The starting design is a 64-residue minibinder that lays its strands 1, 5 and 6 and nearby loops against MORN repeat-containing protein 3 from Flavobacteriales, or possibly one domain of it. All structures and binding effects here come from computation, not measurement.

Target: MKKILLICFLNIPLIFYSQSEGSCVSGDCENGVGSYLYSDGSIYDGSFINGVEDGIGTEILYDDQGMLTGVYQGEWEDGWPNGWGTEELFDENGYKLGTYVGEWKDGNYDGWGIWIGRDKFIEKGIWKDNELINEIR

Starting design: MERRRRSDRLIKLPAAEAEEMLRRGEPIVVDGVPVYRTRDGDLIPVNAVRIQVGDYTYFRVRRR

Folding the sequences together gives this model.
């Protein structure tokens, strides 16, 4: 959903939503540390190599109503969570759905990790493709 | 060459619909990715993170 010039709820400056693609809003988004605002409203703040998220960084995701849906903090490789990191997920009312702490490969839970859900529901062990395959109590 | 960060999505379904979708096990392949197609036309990778809360199931989808 992209518009040349758009008003987000009328009183928001048109230039805020005039981006047809993302932009670097602070720092060095090529080979250094910077903050990048994507066209869908998500934000990455962290390290870049050759214009791609790589190293340590934080990603913040919002829904189309401007509500927080996710936060990832950790290691990145070639544009994806990869290595150690933590992901928090939130429902449409802003309440946390759960937190994953552990290892990642290509944006997926992969390796040792812990999922902490609602009502103290905890899953820990070895993960593959976002799925717990070997539970360790 | 650059590549832009792909946005993630959180797709919410009624739990009964999610259960039926998963039980039928009829994924299709879109751009090399096996996905389920919801009644509303959303595409959910078979490996999406699944979170059941009450009468709803949330799927976290990472897109490329």
């Amino acid at each position: 959903m992209k518009k040349i010039l758009l008003i987000c709820f009328l009183n928001i400056p048109l230039i805020f939503y005039s981006q047809s693609e993302g932009s670097c809003v602070s720092g060095d988004c090529e080979n250094g540390v910077g903050s990048y605002l994507y066209s869908d409203g998500s934000i990455y703040d962290g390290s870049f190599i050759n214009g791609v998220e790589d190293g340590i960084g934080t990603e913040i995701l919002y829904d189309d109503q401007g509500m927080l849906t996710g936060v990832y903090q950790g290691e990145w490789e070639d544009g994806w969570p990869n290595g150690w990191g933590t992901e928090e997920l939130f429902d449409e009312n802003g309440y946390k759905l759960g937190t994953y702490v552990g290892e990642w490969k290509d944006g997926n839970y992969d390796g040792w990790g812990i999922w902490i859900g609602r009502d103290k529901f905890i899953e820990k062990g070895i993960w593959k493709d976002n799925e717990l395959i070997n539970e360790i109590r | 060459m650059e590549r832009r960060r792909r946005s993630d999505r959180l797709i919410k379904l009624p739990a009964a619909e999610a259960e039926e979708m998963l039980r039928r096990g009829e994924p299709i392949v879109v751009d090399g990715v096996p996905v389920y197609r919801t009644r509303d036309g959303d595409l959910i990778p078979v490996n999406a993170v699944r979170i059941q809360v009450g009468d709803y199931t949330y799927f976290r989808v990472r897109r490329r």

Binder L10, I51 and Y58 gather around target L97, while binder R5, R60 and R62 form salt bridges with the acidic pair of target E59 and E87. Below, residues belong to the binder unless marked as the target's. Each variant is built on and compared with the baseline, the best design so far.

## Variant 1

Q: Loop residue R6 grazes target W80, while N47, in another loop, touches target D129 and N130. What do R6Y and N47Q do?

A: They are predicted to be strongly deleterious. The binder no longer settles into a reliable position, leaving no contacts to explain why.

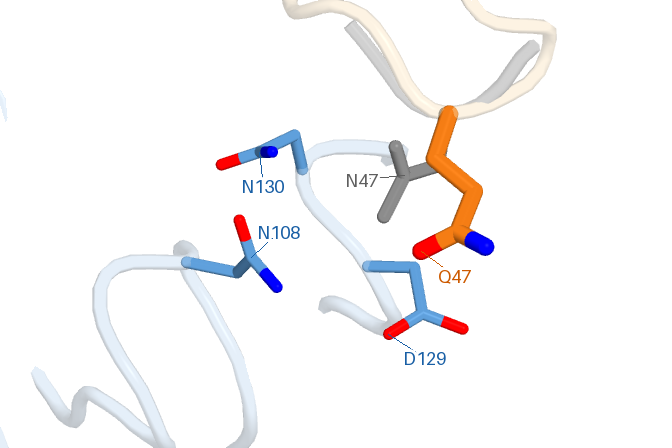
N47Q near target N108, D129 and N130, with the old side chain gray, the new one orange and target residues blue. Throughout, dashed lines are the polar contacts of just the one model drawn; the text follows the consensus of the predictions, so the two can differ.

## Variant 2

Q: Loop residue R3 brushes target V52, and K12 on strand 1 forms a salt bridge with target E92. How do R3T and K12M fare?

A: The prediction is deleterious. T3 grazes target S20. M12 still touches target E92 but has no charge to pair with it, a plausible cost.

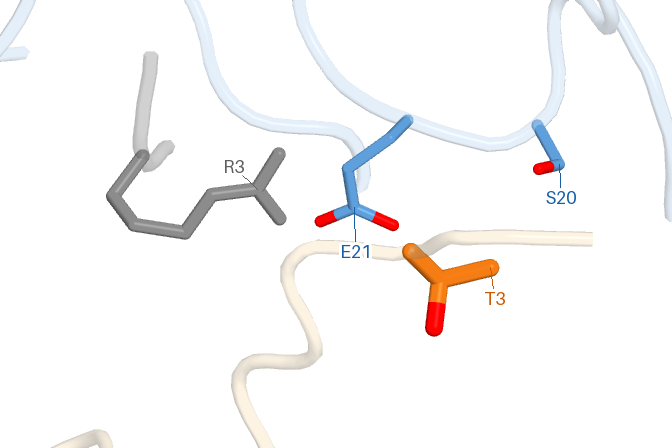
R3T near target S20 and E21, with the designs superimposed.

## Variant 3

Q: Loop residue R5 meets target Y38 and E59, V53 on strand 5 touches target R118, and Y58 on strand 6 hydrogen-bonds to target E92. What follows from R5K, V53I and Y58F?

A: Although conservative, these substitutions are predicted to be strongly deleterious. No dependable binding arrangement emerges. Phenylalanine lacks tyrosine's hydrogen-bonding hydroxyl, but any of the three could be responsible.

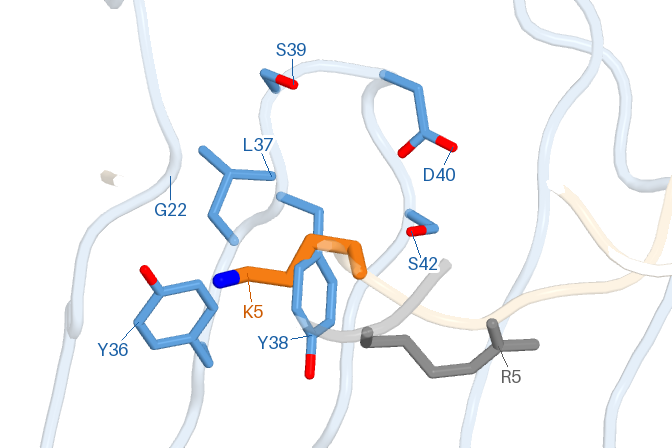
R5K near target Y38, S39 and D40, with the designs superimposed.

## Variant 4

Q: L43 on strand 4 has no lasting target contact, and V53 rests against target R118. Do L43Y and V53A matter?

A: They are predicted to be neutral, so the baseline stays. Y43 makes no stable contact and A53 still reaches target R118, suggesting that valine's extra bulk adds little.

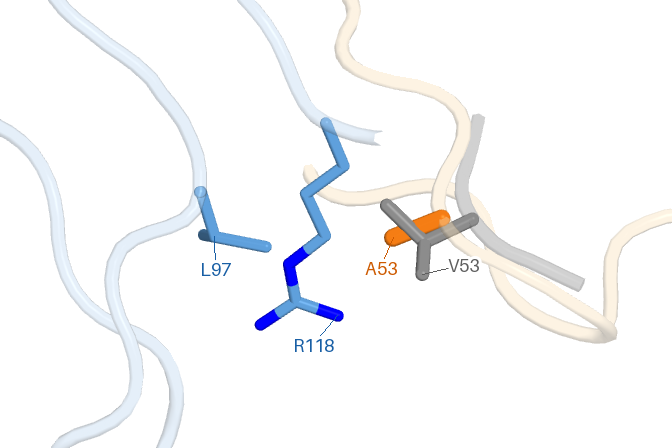
V53A near target L97 and R118.

## Variant 5

Q: Loop residue S7 hydrogen-bonds to target D40. D8 on strand 1 touches target L61, close to target E59 and E87. What do S7K and D8L bring?

A: The pair is predicted to be beneficial and joins the baseline. The binder shifts, K7 forms a salt bridge with target D64, and L8 nestles against target L61, T69 and L89. Relieving charge repulsion, filling a nonpolar patch and adding a charge pair may all help.

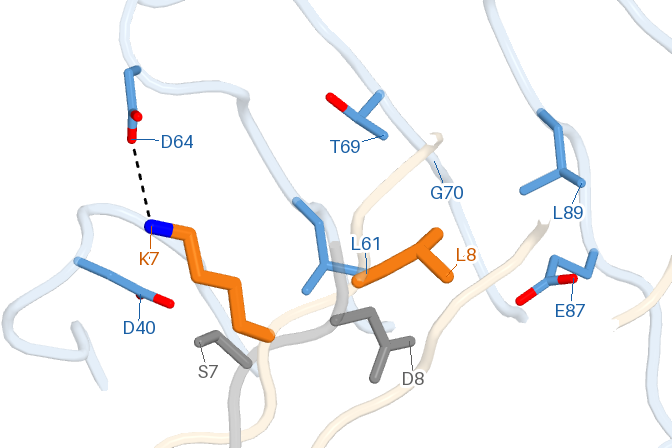
D8L and S7K near target D40, L61, D64, T69, E87 and L89.

## Variant 6

Q: K12 pairs with target E92, and I51 on strand 5 leans on target W115. What happens with K12H and I51Y?

A: A deleterious effect is predicted. H12 hydrogen-bonds to target E92, and Y51 to target Y109. Histidine is mostly uncharged, so the lost salt bridge may outweigh these gains, though tyrosine's bulk could also contribute.

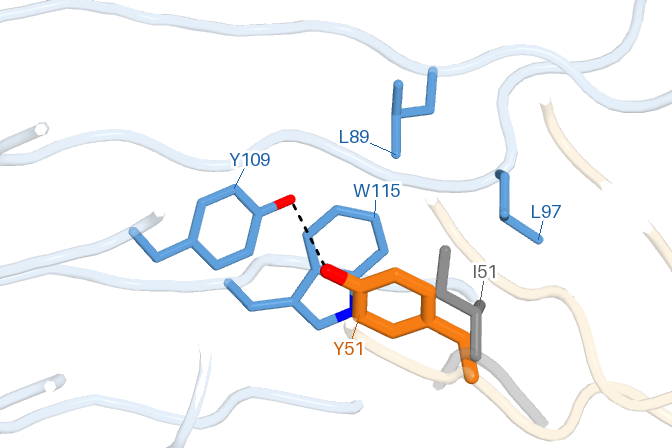
I51Y near target L89, L97, Y109 and W115.

## Variant 7

Q: Loop residues E2 and R63 skim target E21 and W80, respectively, while K12 pairs with target E92. How do E2Y, K12E and R63Q compare?

A: This variant is predicted to be deleterious. Y2 and Q63 make little or no contact. E12 now faces a like charge in target E92, which also loses its hydrogen bond to binder Y58. Repulsion is the likely cause.

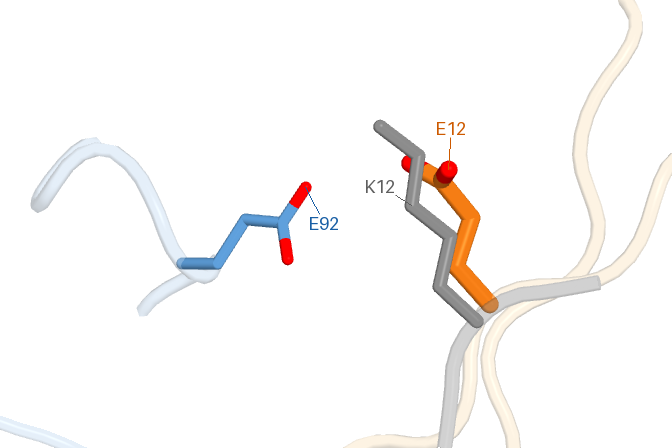
K12E beside target E92.

## Variant 8

Q: D40 in a loop and L43 on strand 4 lack stable target contacts, and R63 only brushes target W80. What comes of D40A, L43Y and R63T?

A: Together they are predicted to be beneficial, and all three carry forward. None of the new residues consistently touches the target, so contacts do not explain the gain.

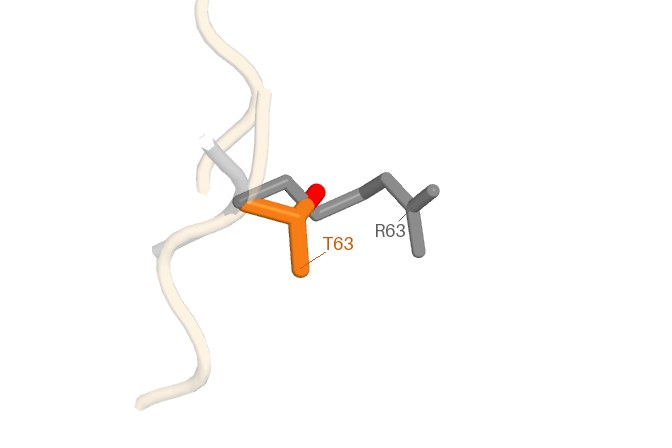
R63T, with no target residue close enough to draw.

## Variant 9

Q: R6 now pairs with target E53. Y58 touches target D91 and L97 and hydrogen-bonds to target E92, while loop residue R64 lies against target W80. What do R6Q, Y58H and R64M do?

A: They are predicted to be deleterious. Q6 and M64 both touch target W80, but the salt bridge to target E53 is gone, and H58 retains only target L97. Histidine may be too short to replace tyrosine, though its effect is not isolated.

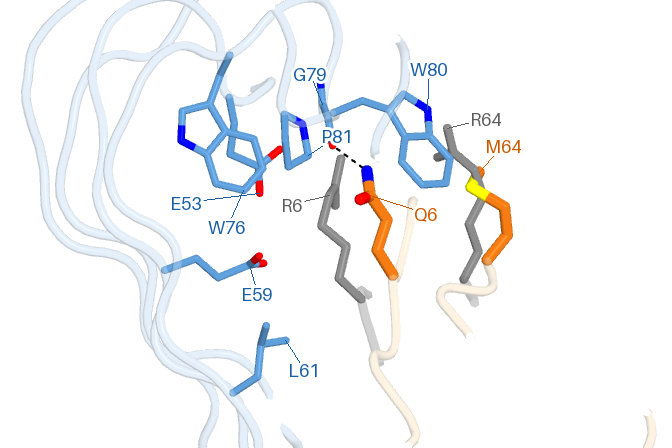
R6Q and R64M near target E53, G79 and W80.

## Variant 10

Q: Loop residues R4 and R6 form salt bridges with target D78 and E53, respectively, while R9 on strand 1 has no lasting contact. How do R4K, R6Y and R9Q fare?

A: The predicted effect is neutral, and none is kept. K4 and Q9 lack stable contacts, but Y6 lies against target L61, W76, W80 and P81 and hydrogen-bonds to target E87. Its packing may offset the lost salt bridges.

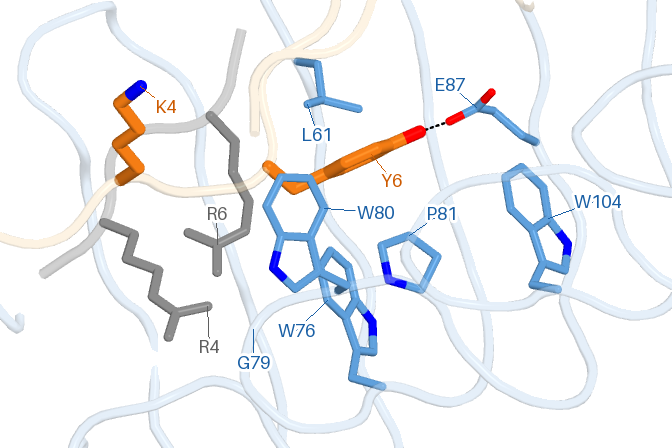
R6Y and R4K near target L61, W76, W80, P81 and E87.

## Variant 11

Q: R9 has no firm partner, while N47 hydrogen-bonds to target D129 and, through a backbone bond, to target N130. What follows from R9Y and N47Q?

A: The substitutions are predicted to be deleterious. Y9 grazes target D64, and Q47 keeps the backbone bond but loses the one to target D129. Both variants containing N47Q fall behind, hinting that the shorter amide fits better, though neither tests it alone.

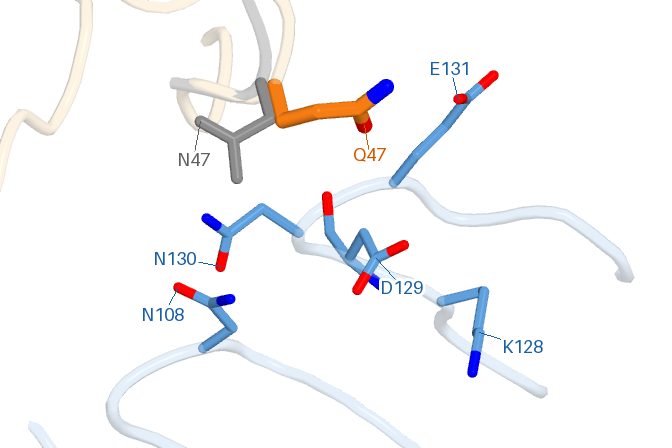
N47Q near target N108, D129 and N130.

## Variant 12

Q: L8 sits against target L61 and T69, and I51 against target L97 and W115. What do L8R and I51L bring?

A: A strongly deleterious result is predicted, even though R8 forms salt bridges with target E59 and E87 and L51 keeps isoleucine's partners. L10 loses target L89, and N47 its hydrogen bond to target D129. A long, charged side chain at position 8 may disturb the surrounding fit.

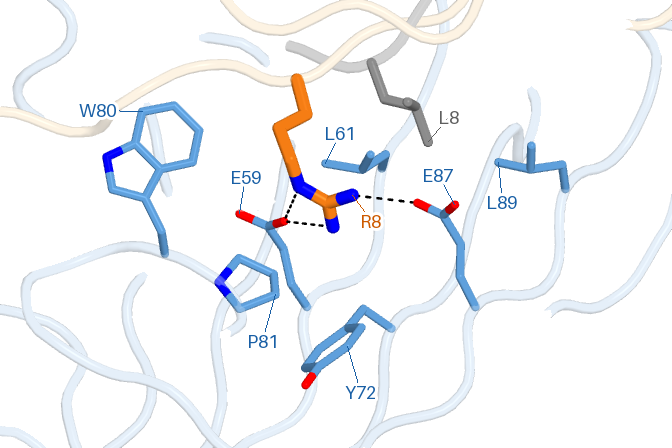
L8R near target E59, L61, W80 and E87.

## Variant 13

Q: R4 pairs with target D78, and L10 on strand 1 touches target T69, L89 and L97. R60 on strand 6 pairs with target E87 and hydrogen-bonds to the backbone of target G107. What happens with R4H, L10R and R60K?

A: They are predicted to be strongly deleterious, and the binder's placement becomes uncertain. Putting a charge among leucines could be costly, as could losing arginine's broad hydrogen-bonding group at position 60.

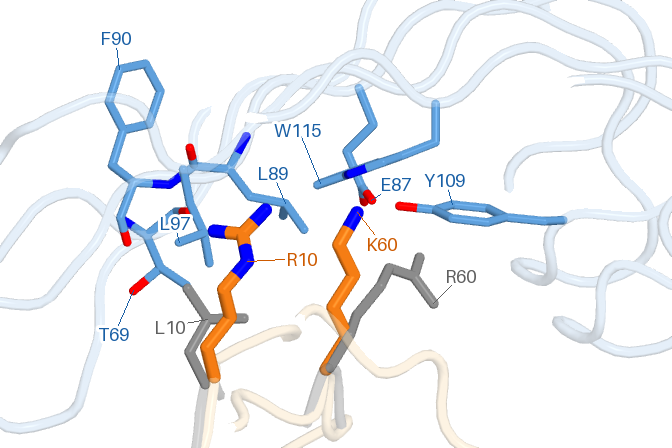
R60K and L10R near target E87, L89, L97 and Y109, with the designs superimposed.

## Variant 14

Q: R3 now pairs with target E30 and K7 with target D64, while L8 touches target L61 and T69. How do R3A, K7S and L8Q compare?

A: The prediction for this set is deleterious. A3 and S7 give up both salt bridges. Q8 hydrogen-bonds to target T69, but L10 loses target T69 and L89. As with arginine, a polar residue at position 8 may loosen the neighboring packing.

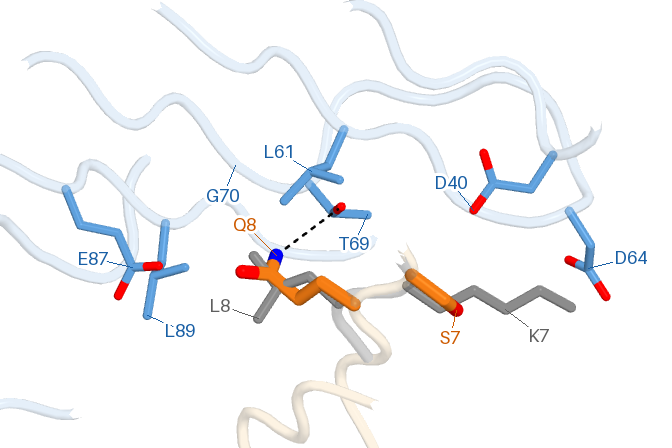
L8Q and K7S near target D40, L61, D64 and T69.

## Variant 15

Q: R3 and R6 pair with target E30 and E53, respectively, and V53 rests against target R118. What comes of R3S, R6P and V53D?

A: The combination is predicted to be beneficial and becomes the baseline. The binder shifts: S3 skims target S39, P6 meets target D63 and D64, and K7 now pairs with target E59. D53 touches target L97 and forms a salt bridge with target R118. That charge match and a stiffer proline-containing loop are both plausible contributors.

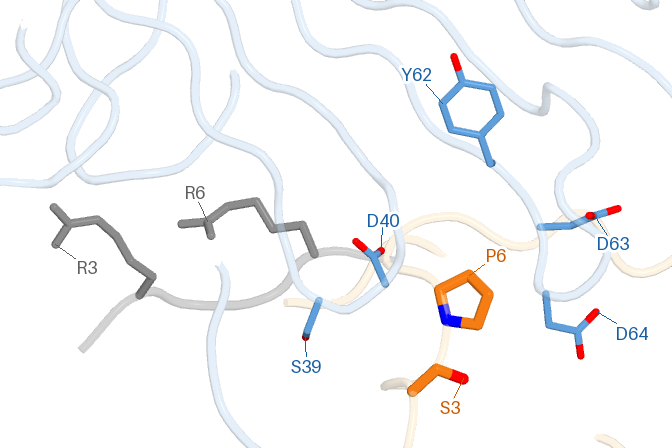
R6P and R3S near target S39, D63 and D64, with the designs superimposed.

## Variant 16

Q: L10 touches target L89, while R24 in helix 1 and V46 in a loop have no stable target contact. Do L10I, R24E and V46T matter?

A: They are predicted to be neutral and are not adopted. The binder shifts, but I10 still meets target L89, and E24 and T46 remain without partners. Either branched nonpolar side chain seems adequate at position 10.

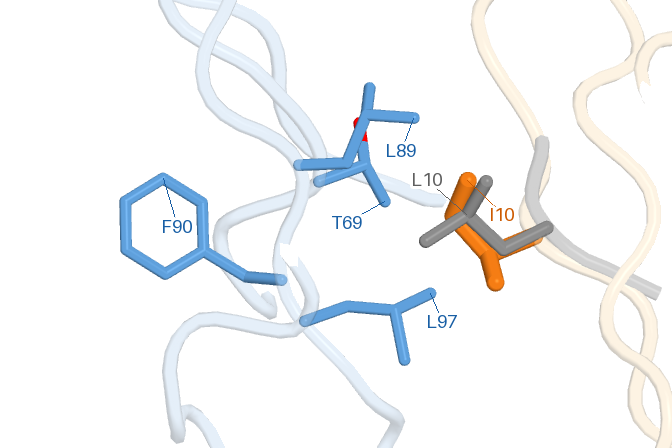
L10I near target T69, L89, F90 and L97.

## What the predictions favor

The best design is variant 15, carrying R3S, R6P, S7K, D8L, D40A, L43Y, V53D and R63T. It has a confidently modelled interface and is predicted to bind far better than the start.

Final design: MESRRPKLRLIKLPAAEAEEMLRRGEPIVVDGVPVYRTRAGDYIPVNAVRIQDGDYTYFRVRTR

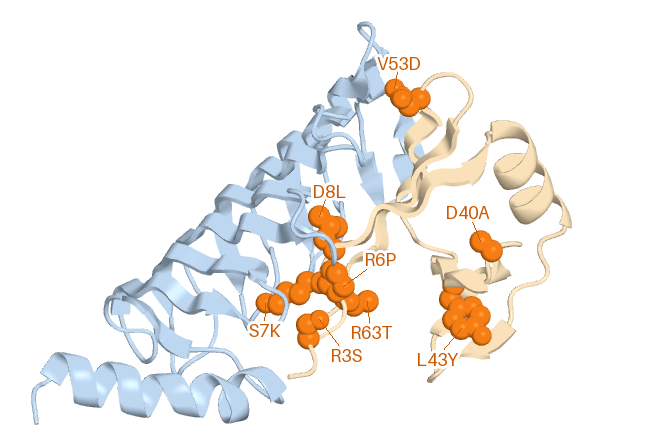
The whole final complex, with the target pale blue, the binder pale orange and side chains that differ from the start as orange spheres.

Because the substitutions come in groups, individual preferences remain inferences. The predictions favor nonpolar side chains at the center: leucine at 8 against target L61 and T69, leucine or isoleucine at 10 against target L89, and isoleucine at 51 against target L97 and W115.

Around these, they favor complementary charges: K7 and R62 for target E59, R60 for target E87, K12 for target E92, and D53 for target R118. Y58 and N47 supply hydrogen bonds to target E92 and D129, respectively.

They argue against charged or polar residues at 8, arginine at 10, losing the positive charge at 12, lengthening N47, and replacing Y58 or R60 even with similar residues. An added salt bridge appears useful only when the surrounding fit holds.